# Substitutions in a minibinder against a Sel1 repeat protein

A tyrosine, offering both an aromatic ring and a hydroxyl group, stands beside a largely hydrophobic surface on the target, a Sel1 repeat family protein from Pseudomonadota.

Target sequence: MRFVRNHRALLALSGAAALLTLAGPAAAGVEEAVKAMQAGDTATAEKELQVLVKERDPRAQFFAGLYIYGNPDSKFYDPNKATPMLLDAAERGYVPAMLPIAGAYAEGKGVPKSLSEAYKWVAIAERWHGPVTPQVYEQLVREMKPDEIEKAKAAAAAYTFKTK

Starting minibinder, 63 residues: MKTLRKIYESALSGKSLKSKDKKKIYKYMARILLNYDDDPDSSYSEEEKIVFFLLFLLFFSPF

Backbone model:
């Protein structure tokens, strides 16, 4: 019972319009940005990703948010840019972005600190078969009250992804 | 991967992530993105789960 959430779950939730736009230059542009980073050319990678990030391509948001703007060792480091783009991707059902955004909430990087929001995003990721381990929950619950945990669980169970 | 496992075990013991280890975590993440398998029968490998736990810690950053 294997499930790959990144493309098919997002496409299914997005409907027919997502099918029409998915097969385009967006996938090629992310691959080119990764190749530029592998060659050590961070500036070209950032430039290649700008259009796709503005178009809200979830893979571009994930890569740019983590590797370019969310990486303290990057000369483009800016958590106030990184976290909103990761959050937008997560809110639209892009499962890989959910664990980094949970971490951002847990520490208050680019968003106000909230362990409840962090827990909520971990629970959403787990519900959609994301790469959640018990150790992620253990990191959060040692600082949370039981009623905070129950509210976060309820919010995760009620959560519906944005369609646009 | 032996190097990724060592970083994981160090993080579980409460040690800070070194700058060189953070660079390796981001490198592994890039490989996951480039080699993404959209087969509906696929699941996250143990290595991928470790990478995502470490990414969570980088943003959770008690280190």
């Amino acid at each position: 019972m294997r499930f790959v959430r990144n493309h098919r779950a997002l496409l299914a939730l997005s409907g027919a319009a997502a099918l029409l736009t998915l097969a385009g230059p967006a996938a090629a542009g992310v691959e080119e940005a990764v190749k530029a980073m592998q060659a050590g050319d961070t500036a070209t990678a950032e430039k290649e990703l700008q259009v796709l990030v503005k178009e809200r391509d979830p893979r571009a948001q994930f890569f740019a948010g983590l590797y370019i703007y969310g990486n303290p060792d990057s000369k483009f480091y800016d958590p106030n840019k990184a976290t909103p783009m990761l959050l937008d991707a997560a809110e639209r059902g892009y499962v890989p972005a959910m664990l980094p955004i949970a971490g951002a909430y847990a520490e208050g990087k680019g968003v106000p600190k909230s362990l409840s929001e962090a827990y909520k995003w971990v629970a959403i990721a787990e519900r959609w078969h994301g790469p959640v381990t018990p150790q992620v929950y253990e990191q959060l619950v040692r600082e949370m009250k039981p009623d905070e945990i129950e509210k976060a669980k309820a919010a995760a169970a009620a959560y519906t992804f944005k369609t646009k | 991967m032996k190097t990724l496992r060592k970083i994981y075990e160090s993080a579980l013991s409460g040690k800070s992530l070194k700058s060189k280890d953070k660079k390796k975590i981001y490198k592994y993440m890039a490989r996951i993105l480039l080699n993404y398998d959209d087969d509906p029968d696929s699941s996250y490998s143990e290595e991928e789960k470790i990478v995502f736990f470490l990414l969570f810690l980088l943003f959770f950053s008690p280190f």

All structures and outcomes here are computed predictions, not measurements. The binder begins with helices 2 and 3 against the target. Each candidate is made from, and compared with, the best design so far, called the incumbent. Target residues are identified as such; all others belong to the binder.

Candidate 1. Leu34 in helix 2 rests on target Glu31 and Val34, while Leu55 and Leu57 in helix 3 meet target Leu66 and Gln139, respectively. Tryptophan in place of both Leu34 and Leu55, with glutamine in place of Leu57, leaves a weaker predicted binder. No reliable pose emerges. Two bulky rings may crowd the interface, but the three effects cannot be separated.

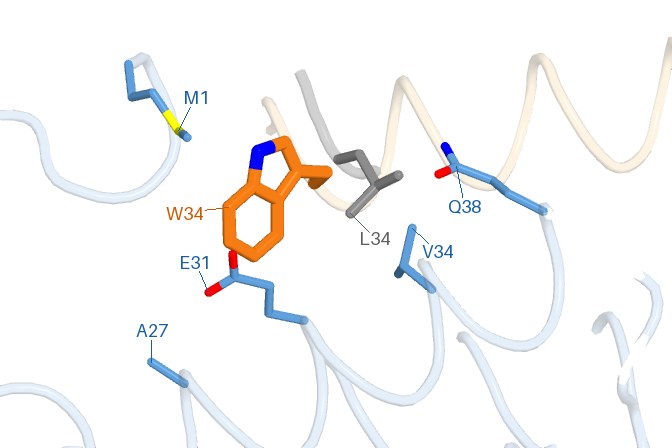
Tryptophan in place of Leu34 near target Glu31 and Val34, with the old side chain gray, the new orange and target residues blue. The close-ups each come from a single predicted structure, whose polar contacts are dashed; a bond that most other predictions lack is treated as absent in the text.

Candidate 2. Threonine in place of Asp41, a loop residue without steady contact, is evaluated with isoleucine in place of Phe52, which sits in helix 3 against target Phe62, Pro96, Leu99 and Pro131. Predicted binding is looser than the incumbent's. Ile52 reaches only the last two, suggesting that it underfills this hydrophobic pocket.

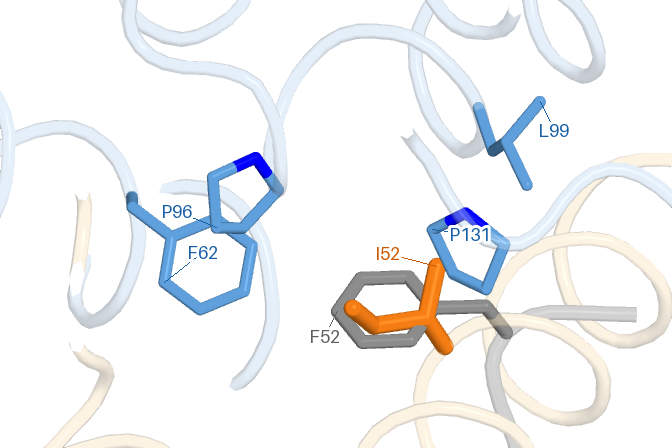
Isoleucine in place of Phe52, among target Phe62, Pro96, Leu99 and Pro131.

Candidate 3. Ser19 hydrogen-bonds to target Asp73, Lys23 has no steady partner, and Lys49 lies against target Pro131 and Thr133. For predicted binding, phenylalanine in place of Ser19, tyrosine in place of Lys23 and valine in place of Lys49 are together severely detrimental. The binder cannot be placed with confidence. Losing serine's hydroxyl and lysine's reach may both contribute.

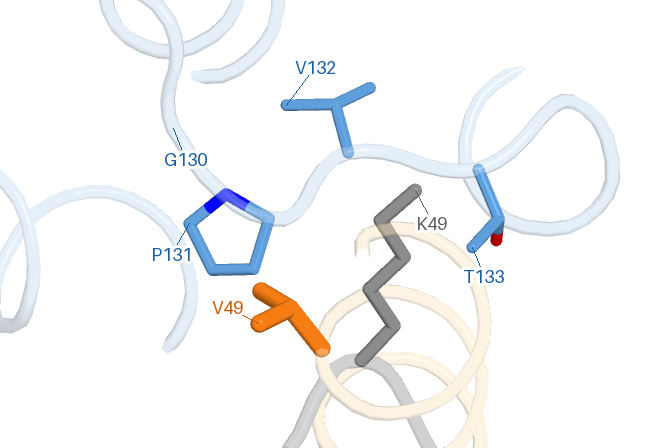
Valine in place of Lys49, overlaid on the earlier pose near target Pro131 and Thr133.

Candidate 4. Loop residue Asp38 only grazes target Val4, His7 and Arg8. With lysine in place of Asp38, the design is predicted to prove an equivalent binder. Lys38 finds no lasting partner, and although helix 2 gains contacts with target Tyr67, the incumbent stays.

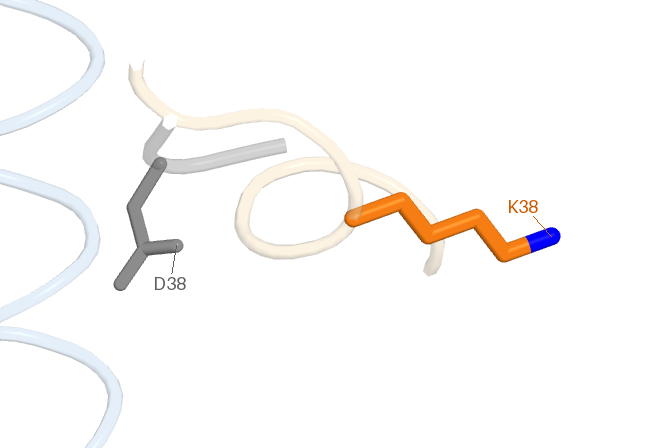
Lysine in place of Asp38, with the old binder overlaid on the new pose and no target residue close enough to draw.

Candidate 5. Tyr26 in helix 2 nestles against target Leu66, Tyr67 and Asn71, and loop residue Tyr44 covers target Gly130 and Pro131. Alanine in place of Tyr26 and valine in place of Tyr44 leave a far weaker predicted binder. Its pose is uncertain. Shortening both side chains probably removes support at two separate patches.

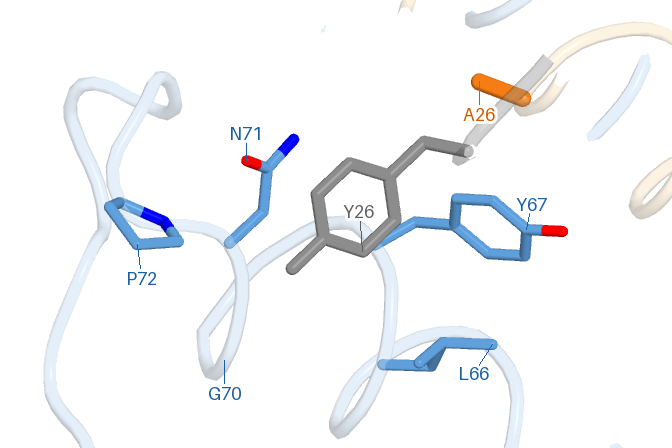
Alanine in place of Tyr26, beside target Leu66, Tyr67 and Asn71.

Candidate 6. Under evaluation is asparagine in place of Asp37, a loop residue with no steady target contact. The result is a tighter predicted binder and becomes the incumbent. Asn37 also lacks a partner, though Phe59 now touches target Gly70. Removing a charge from this acidic loop may help, but the contacts offer no direct explanation.

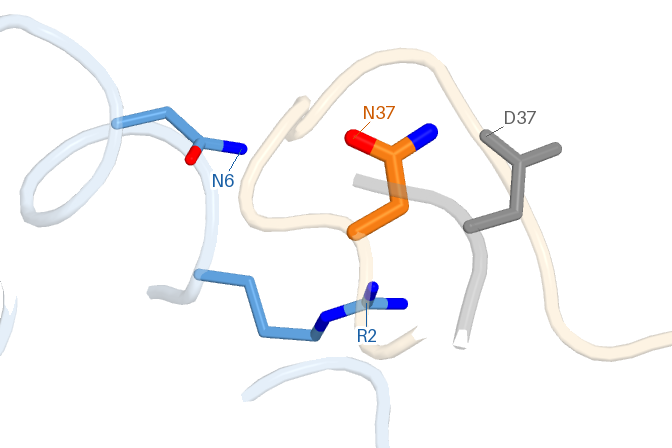
Asparagine in place of Asp37, with target Arg2 and Asn6.

Candidate 7. Phe52 occupies its pocket, Phe53 meets target Gln135 and Val136, and Phe60 meets target Ala106 and Gln139. As far as predicted binding goes, tryptophan in place of Phe52, valine in place of Phe53 and glutamate in place of Phe60 are highly detrimental. The pose shifts: Trp52 trades target Phe62 for target Val95 and Gly130, Val53 touches target Thr133 and Val136, and Glu60 lies against target Glu107. Reshaped aromatic packing and neighboring negative charges are both plausible causes.

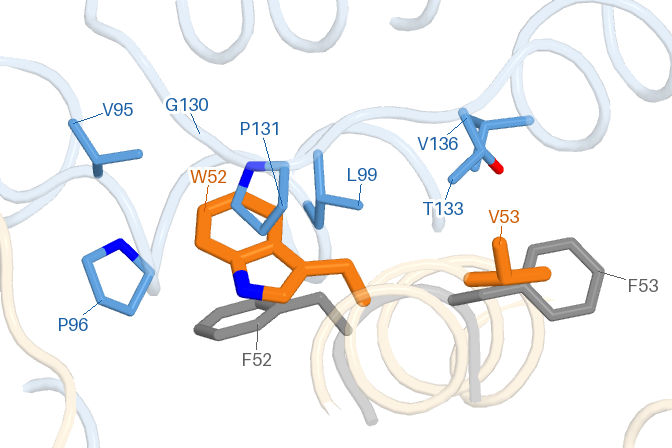
Tryptophan in place of Phe52 and valine in place of Phe53, near target Leu99, Pro131 and Val136.

Candidate 8. Arg31 in helix 2 makes no consistent target contact. With aspartate in place of Arg31, the design is expected to prove an inferior binder. Asp31 just brushes target Gln38, and neighboring Ala30 loses target Val34. These small changes do not clearly explain the decline.

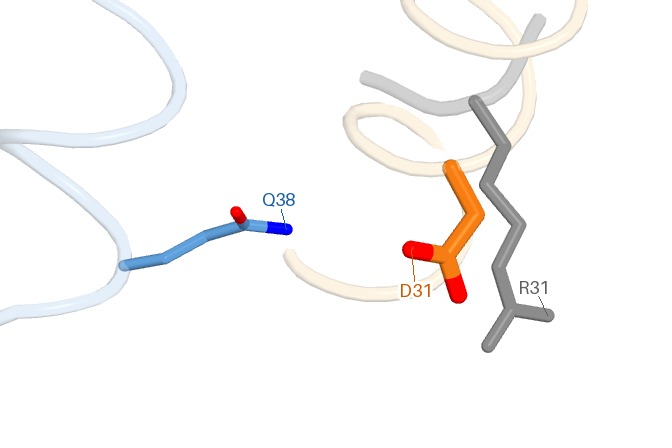
Aspartate in place of Arg31, beside target Gln38.

Candidate 9. In the incumbent, which now carries Asn37, Asp38 lightly touches target Arg2 and Leu20. Lysine in place of Asp38 leaves a weaker predicted binder. Lys38 again holds no steady contact, so the cause is unclear, but a substitution that is neutral in one background evidently need not be neutral in another.

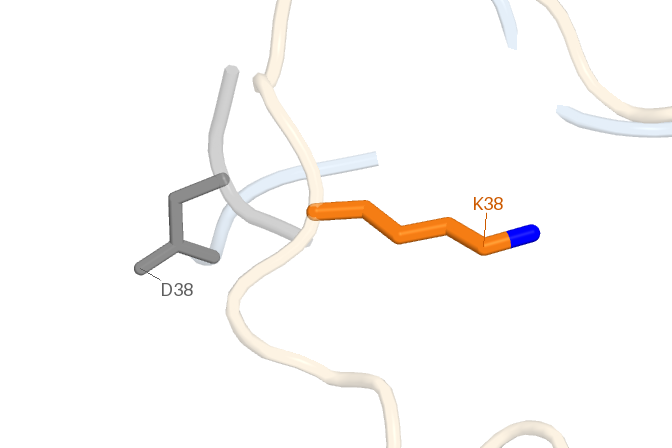
Lysine in place of Asp38, with the old binder superimposed on the new pose and no target residue within drawing range.

Candidate 10. Arginine in place of Tyr26 is evaluated with serine in place of Met29. The tyrosine contacts target Leu66, Tyr67 and Asn71; the methionine, target Phe62, Phe63 and Leu66. Predicted binding is tighter, and both substitutions are carried forward. In a shifted pose, Arg26 hydrogen-bonds to the backbone of target Leu66 and Gly70 while still lying along target Tyr67 and Asn71. Ser29 and the Ala30 backbone bond to target Tyr67, and Arg31 to target Gln38. This polar network probably outweighs the lost packing, though neither substitution can claim sole credit.

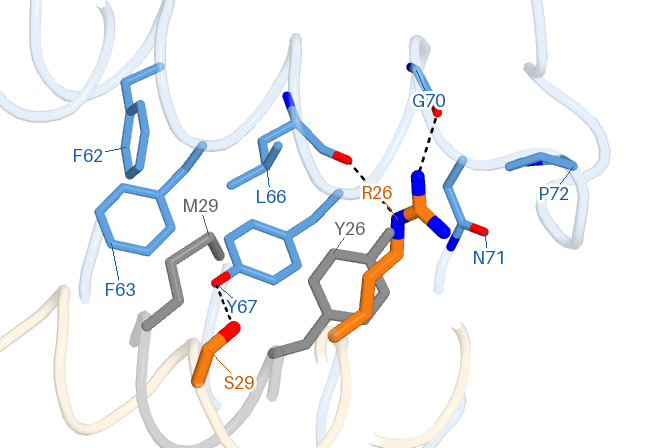
Arginine in place of Tyr26 and serine in place of Met29, around target Leu66, Tyr67 and Gly70.

Candidate 11. Ala30 touches target Tyr67, Asp38 now has no steady partner, and Leu55 contacts target Phe62, Leu66 and Pro100. For predicted binding, methionine in place of Ala30, lysine in place of Asp38 and isoleucine in place of Leu55 are beneficial, and all enter the incumbent. Met30 keeps its backbone bond to target Tyr67 and extends across target Val34, Met37 and Gln38, while Ile55 adds target Leu99. Fuller hydrophobic packing is the likely reason; Lys38, without contacts, may be a passenger.

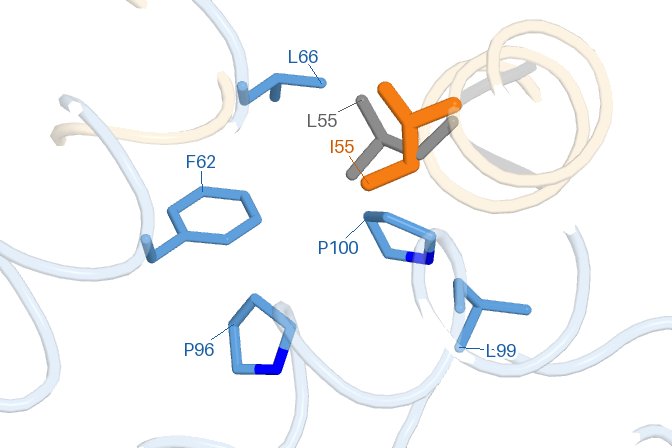
Isoleucine in place of Leu55, among target Phe62, Leu66, Leu99 and Pro100.

Candidate 12. Arg26 donates hydrogen bonds to the backbone of target Leu66 and Gly70. With glutamate in place of Arg26, the design is predicted to be an inferior binder. Glu26 still lies on target Tyr67 and bonds to target Asn71, but it cannot donate to backbone carbonyls and brings negative charge near target Asp73. Repulsion probably contributes.

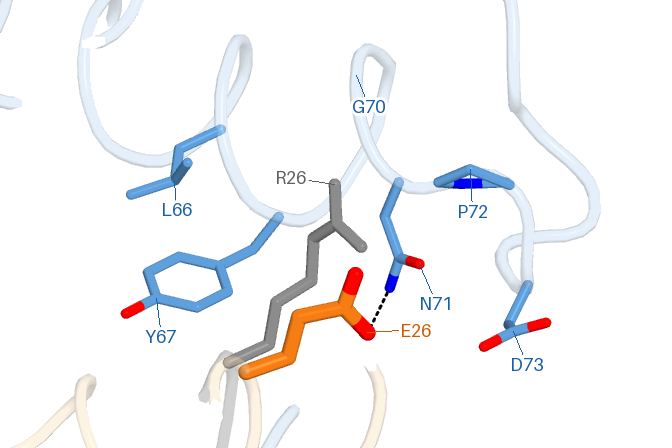
Glutamate in place of Arg26, near target Tyr67, Asn71 and Asp73.

Candidate 13. Leu12 in helix 1 touches target Gln135, and Leu33 in helix 2 rests on target Phe62 and Phe63. Lysine in place of Leu12 and isoleucine in place of Leu33 leave a weaker predicted binder. Both positions keep their partners, Ile33 adds target Pro96, and Arg26 exchanges its bonds to the target backbone for one to target Asn71. The contacts do not settle the cause, though a charge at position 12 may disturb the binder's own packing.

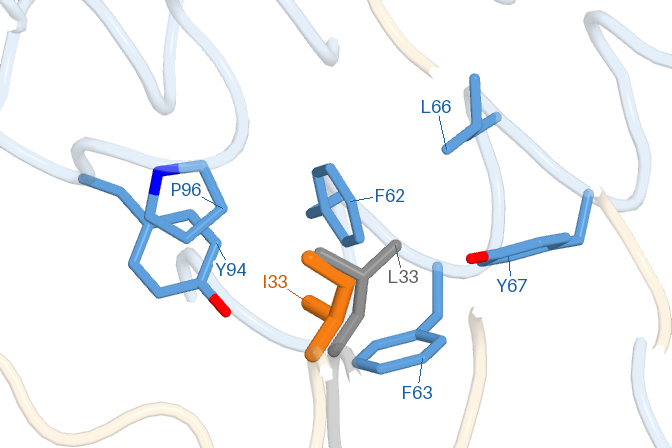
Isoleucine in place of Leu33, beside target Phe62, Phe63 and Pro96.

Candidate 14. Ser29 and Arg31 hydrogen-bond to target Tyr67 and Gln38, respectively, and Ile55 fits among target Phe62, Leu66, Leu99 and Pro100. Evaluated together, isoleucine in place of Ser29, tyrosine in place of Arg31 and tryptophan in place of Ile55 give much looser predicted binding. Ile29 touches target Tyr67 without bonding, Tyr31 has no steady contact, and Trp55 retains only target Leu66 and Pro100. Lost hydrogen bonds and an oversized ring may share the blame.

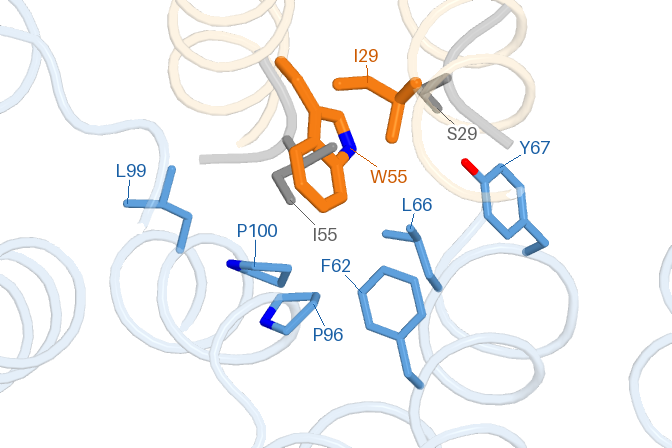
Tryptophan in place of Ile55 and isoleucine in place of Ser29, near target Leu66, Tyr67 and Pro100.

Candidate 15. Arg31 engages target Gln38, Leu33 meets target Phe62 and Phe63, and loop residue Ser43 has no steady partner. As far as modelled binding goes, aspartate in place of Arg31, isoleucine in place of Leu33 and alanine in place of Ser43 are neutral, so the incumbent stays. Ile33 again adds target Pro96. Asp31 hydrogen-bonds to target Gln38, which may explain why it is tolerated better than in candidate 8.

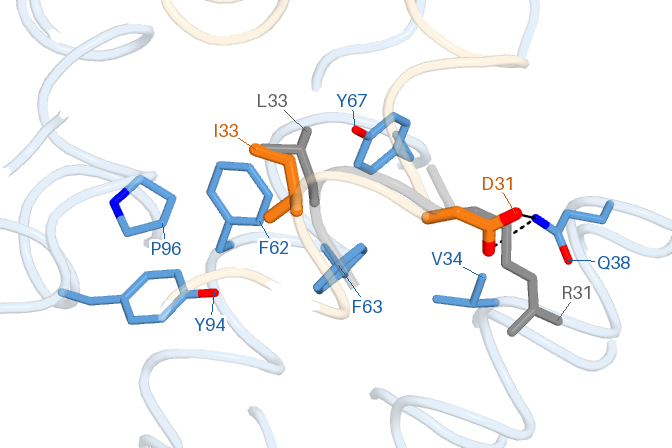
Isoleucine in place of Leu33 and aspartate in place of Arg31, with target Gln38, Phe62 and Phe63.

Candidate 16. Leu33 lies on the same two target phenylalanines, and Ser43 remains unengaged. With isoleucine in place of Leu33 and alanine in place of Ser43, the design is expected to be an equivalent binder and is not adopted. Ile33 reaches target Pro96, while Arg26 trades its bonds to the target backbone for a hydrogen bond to target Asn71 and a salt bridge with target Asp73. Both changes seem tolerable, which points to Lys12 as the liability in candidate 13.

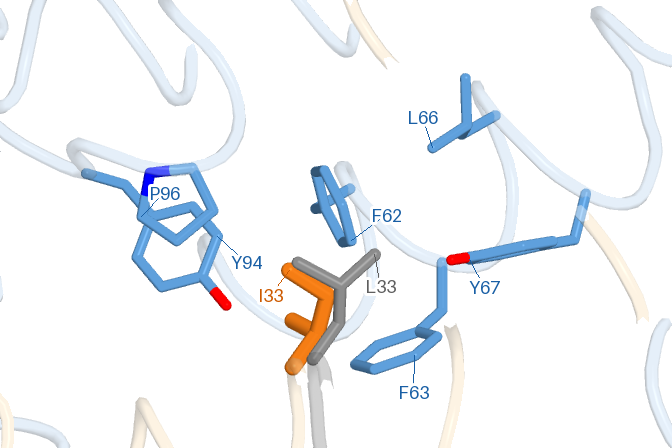
Isoleucine in place of Leu33, near target Phe62, Phe63 and Pro96.

Candidate 17. Arg26 bonds to the target backbone, while Leu33 and Ile55 share the hydrophobic patch around target Phe62. Tyrosine in place of Arg26, isoleucine in place of Leu33 and leucine in place of Ile55 leave a weaker predicted binder. Tyr26 bonds to target Asn71 instead, and Leu55 touches only target Leu66. Since Ile33 appears tolerated, one or both reversions probably account for the loss.

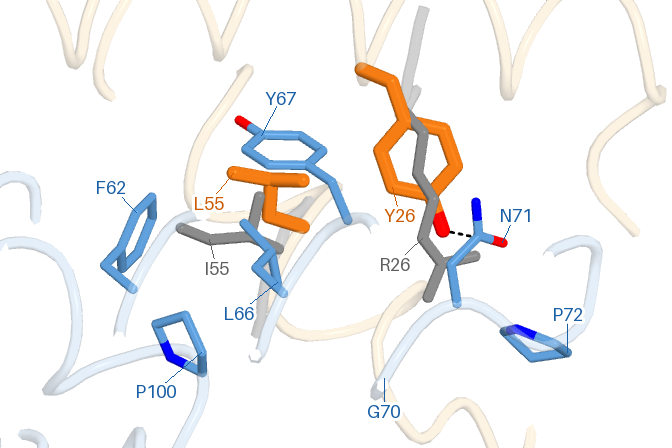
Tyrosine in place of Arg26 and leucine in place of Ile55, around target Leu66, Tyr67 and Asn71.

Candidate 18. Under evaluation is glutamine in place of Lys49, a helix 3 residue resting on target Thr133. Predicted binding is about as tight as the incumbent's, and lysine is retained. Gln49 makes the same contact, suggesting that positive charge is dispensable here.

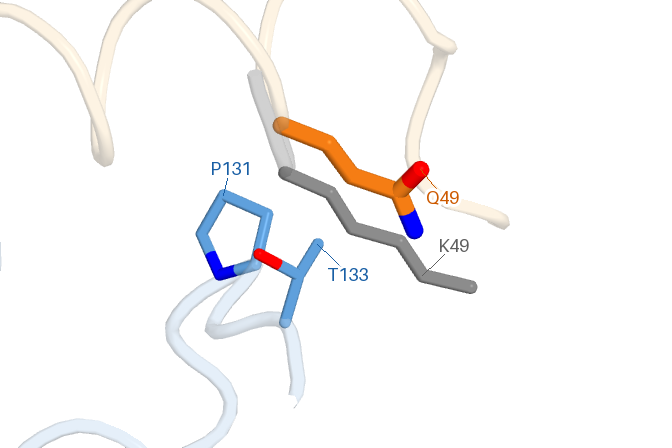
Glutamine in place of Lys49, beside target Pro131 and Thr133.

The best design overall is candidate 11, which differs from the start by Arg26, Ser29, Met30, Asn37, Lys38 and Ile55. It is predicted to bind far better than the starting design, and its interface is modelled with confidence.

Final sequence: MKTLRKIYESALSGKSLKSKDKKKIRKYSMRILLNYNKDPDSSYSEEEKIVFFLIFLLFFSPF

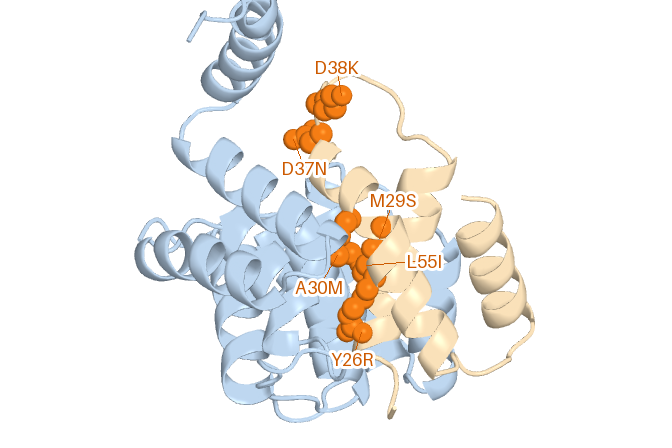
The final complex, with the target pale blue, the binder pale orange and side chains that differ from the start as orange spheres.

The predictions favor a hydrophobic face along helix 3. Phe52, Phe53, Ile55, Phe56, Phe59 and the adjoining Phe60 cover the surface around target Leu66, Leu99, Pro100, Gly103 and Val136, although Phe56 and Phe59 are never varied. Loop residue Tyr44 adds support at target Pro131.

On helix 2, they favor polar groups around target Tyr67: a long, positive hydrogen-bond donor at position 26 and a small hydroxyl side chain at 29. Beside these belong a long nonpolar residue at 30, a hydrogen-bond partner for target Gln38 at 31, and leucine or isoleucine at 33. Elsewhere, asparagine is preferred to aspartate at 37, and lysine or glutamine serves at 49.

They disfavor negative charge at 26. On the less certain evidence of combined substitutions, they also disfavor tryptophan at 55, lysine at 12, shortened side chains at 26 and 44, and the replacements tried for Phe52, Phe53 and Phe60.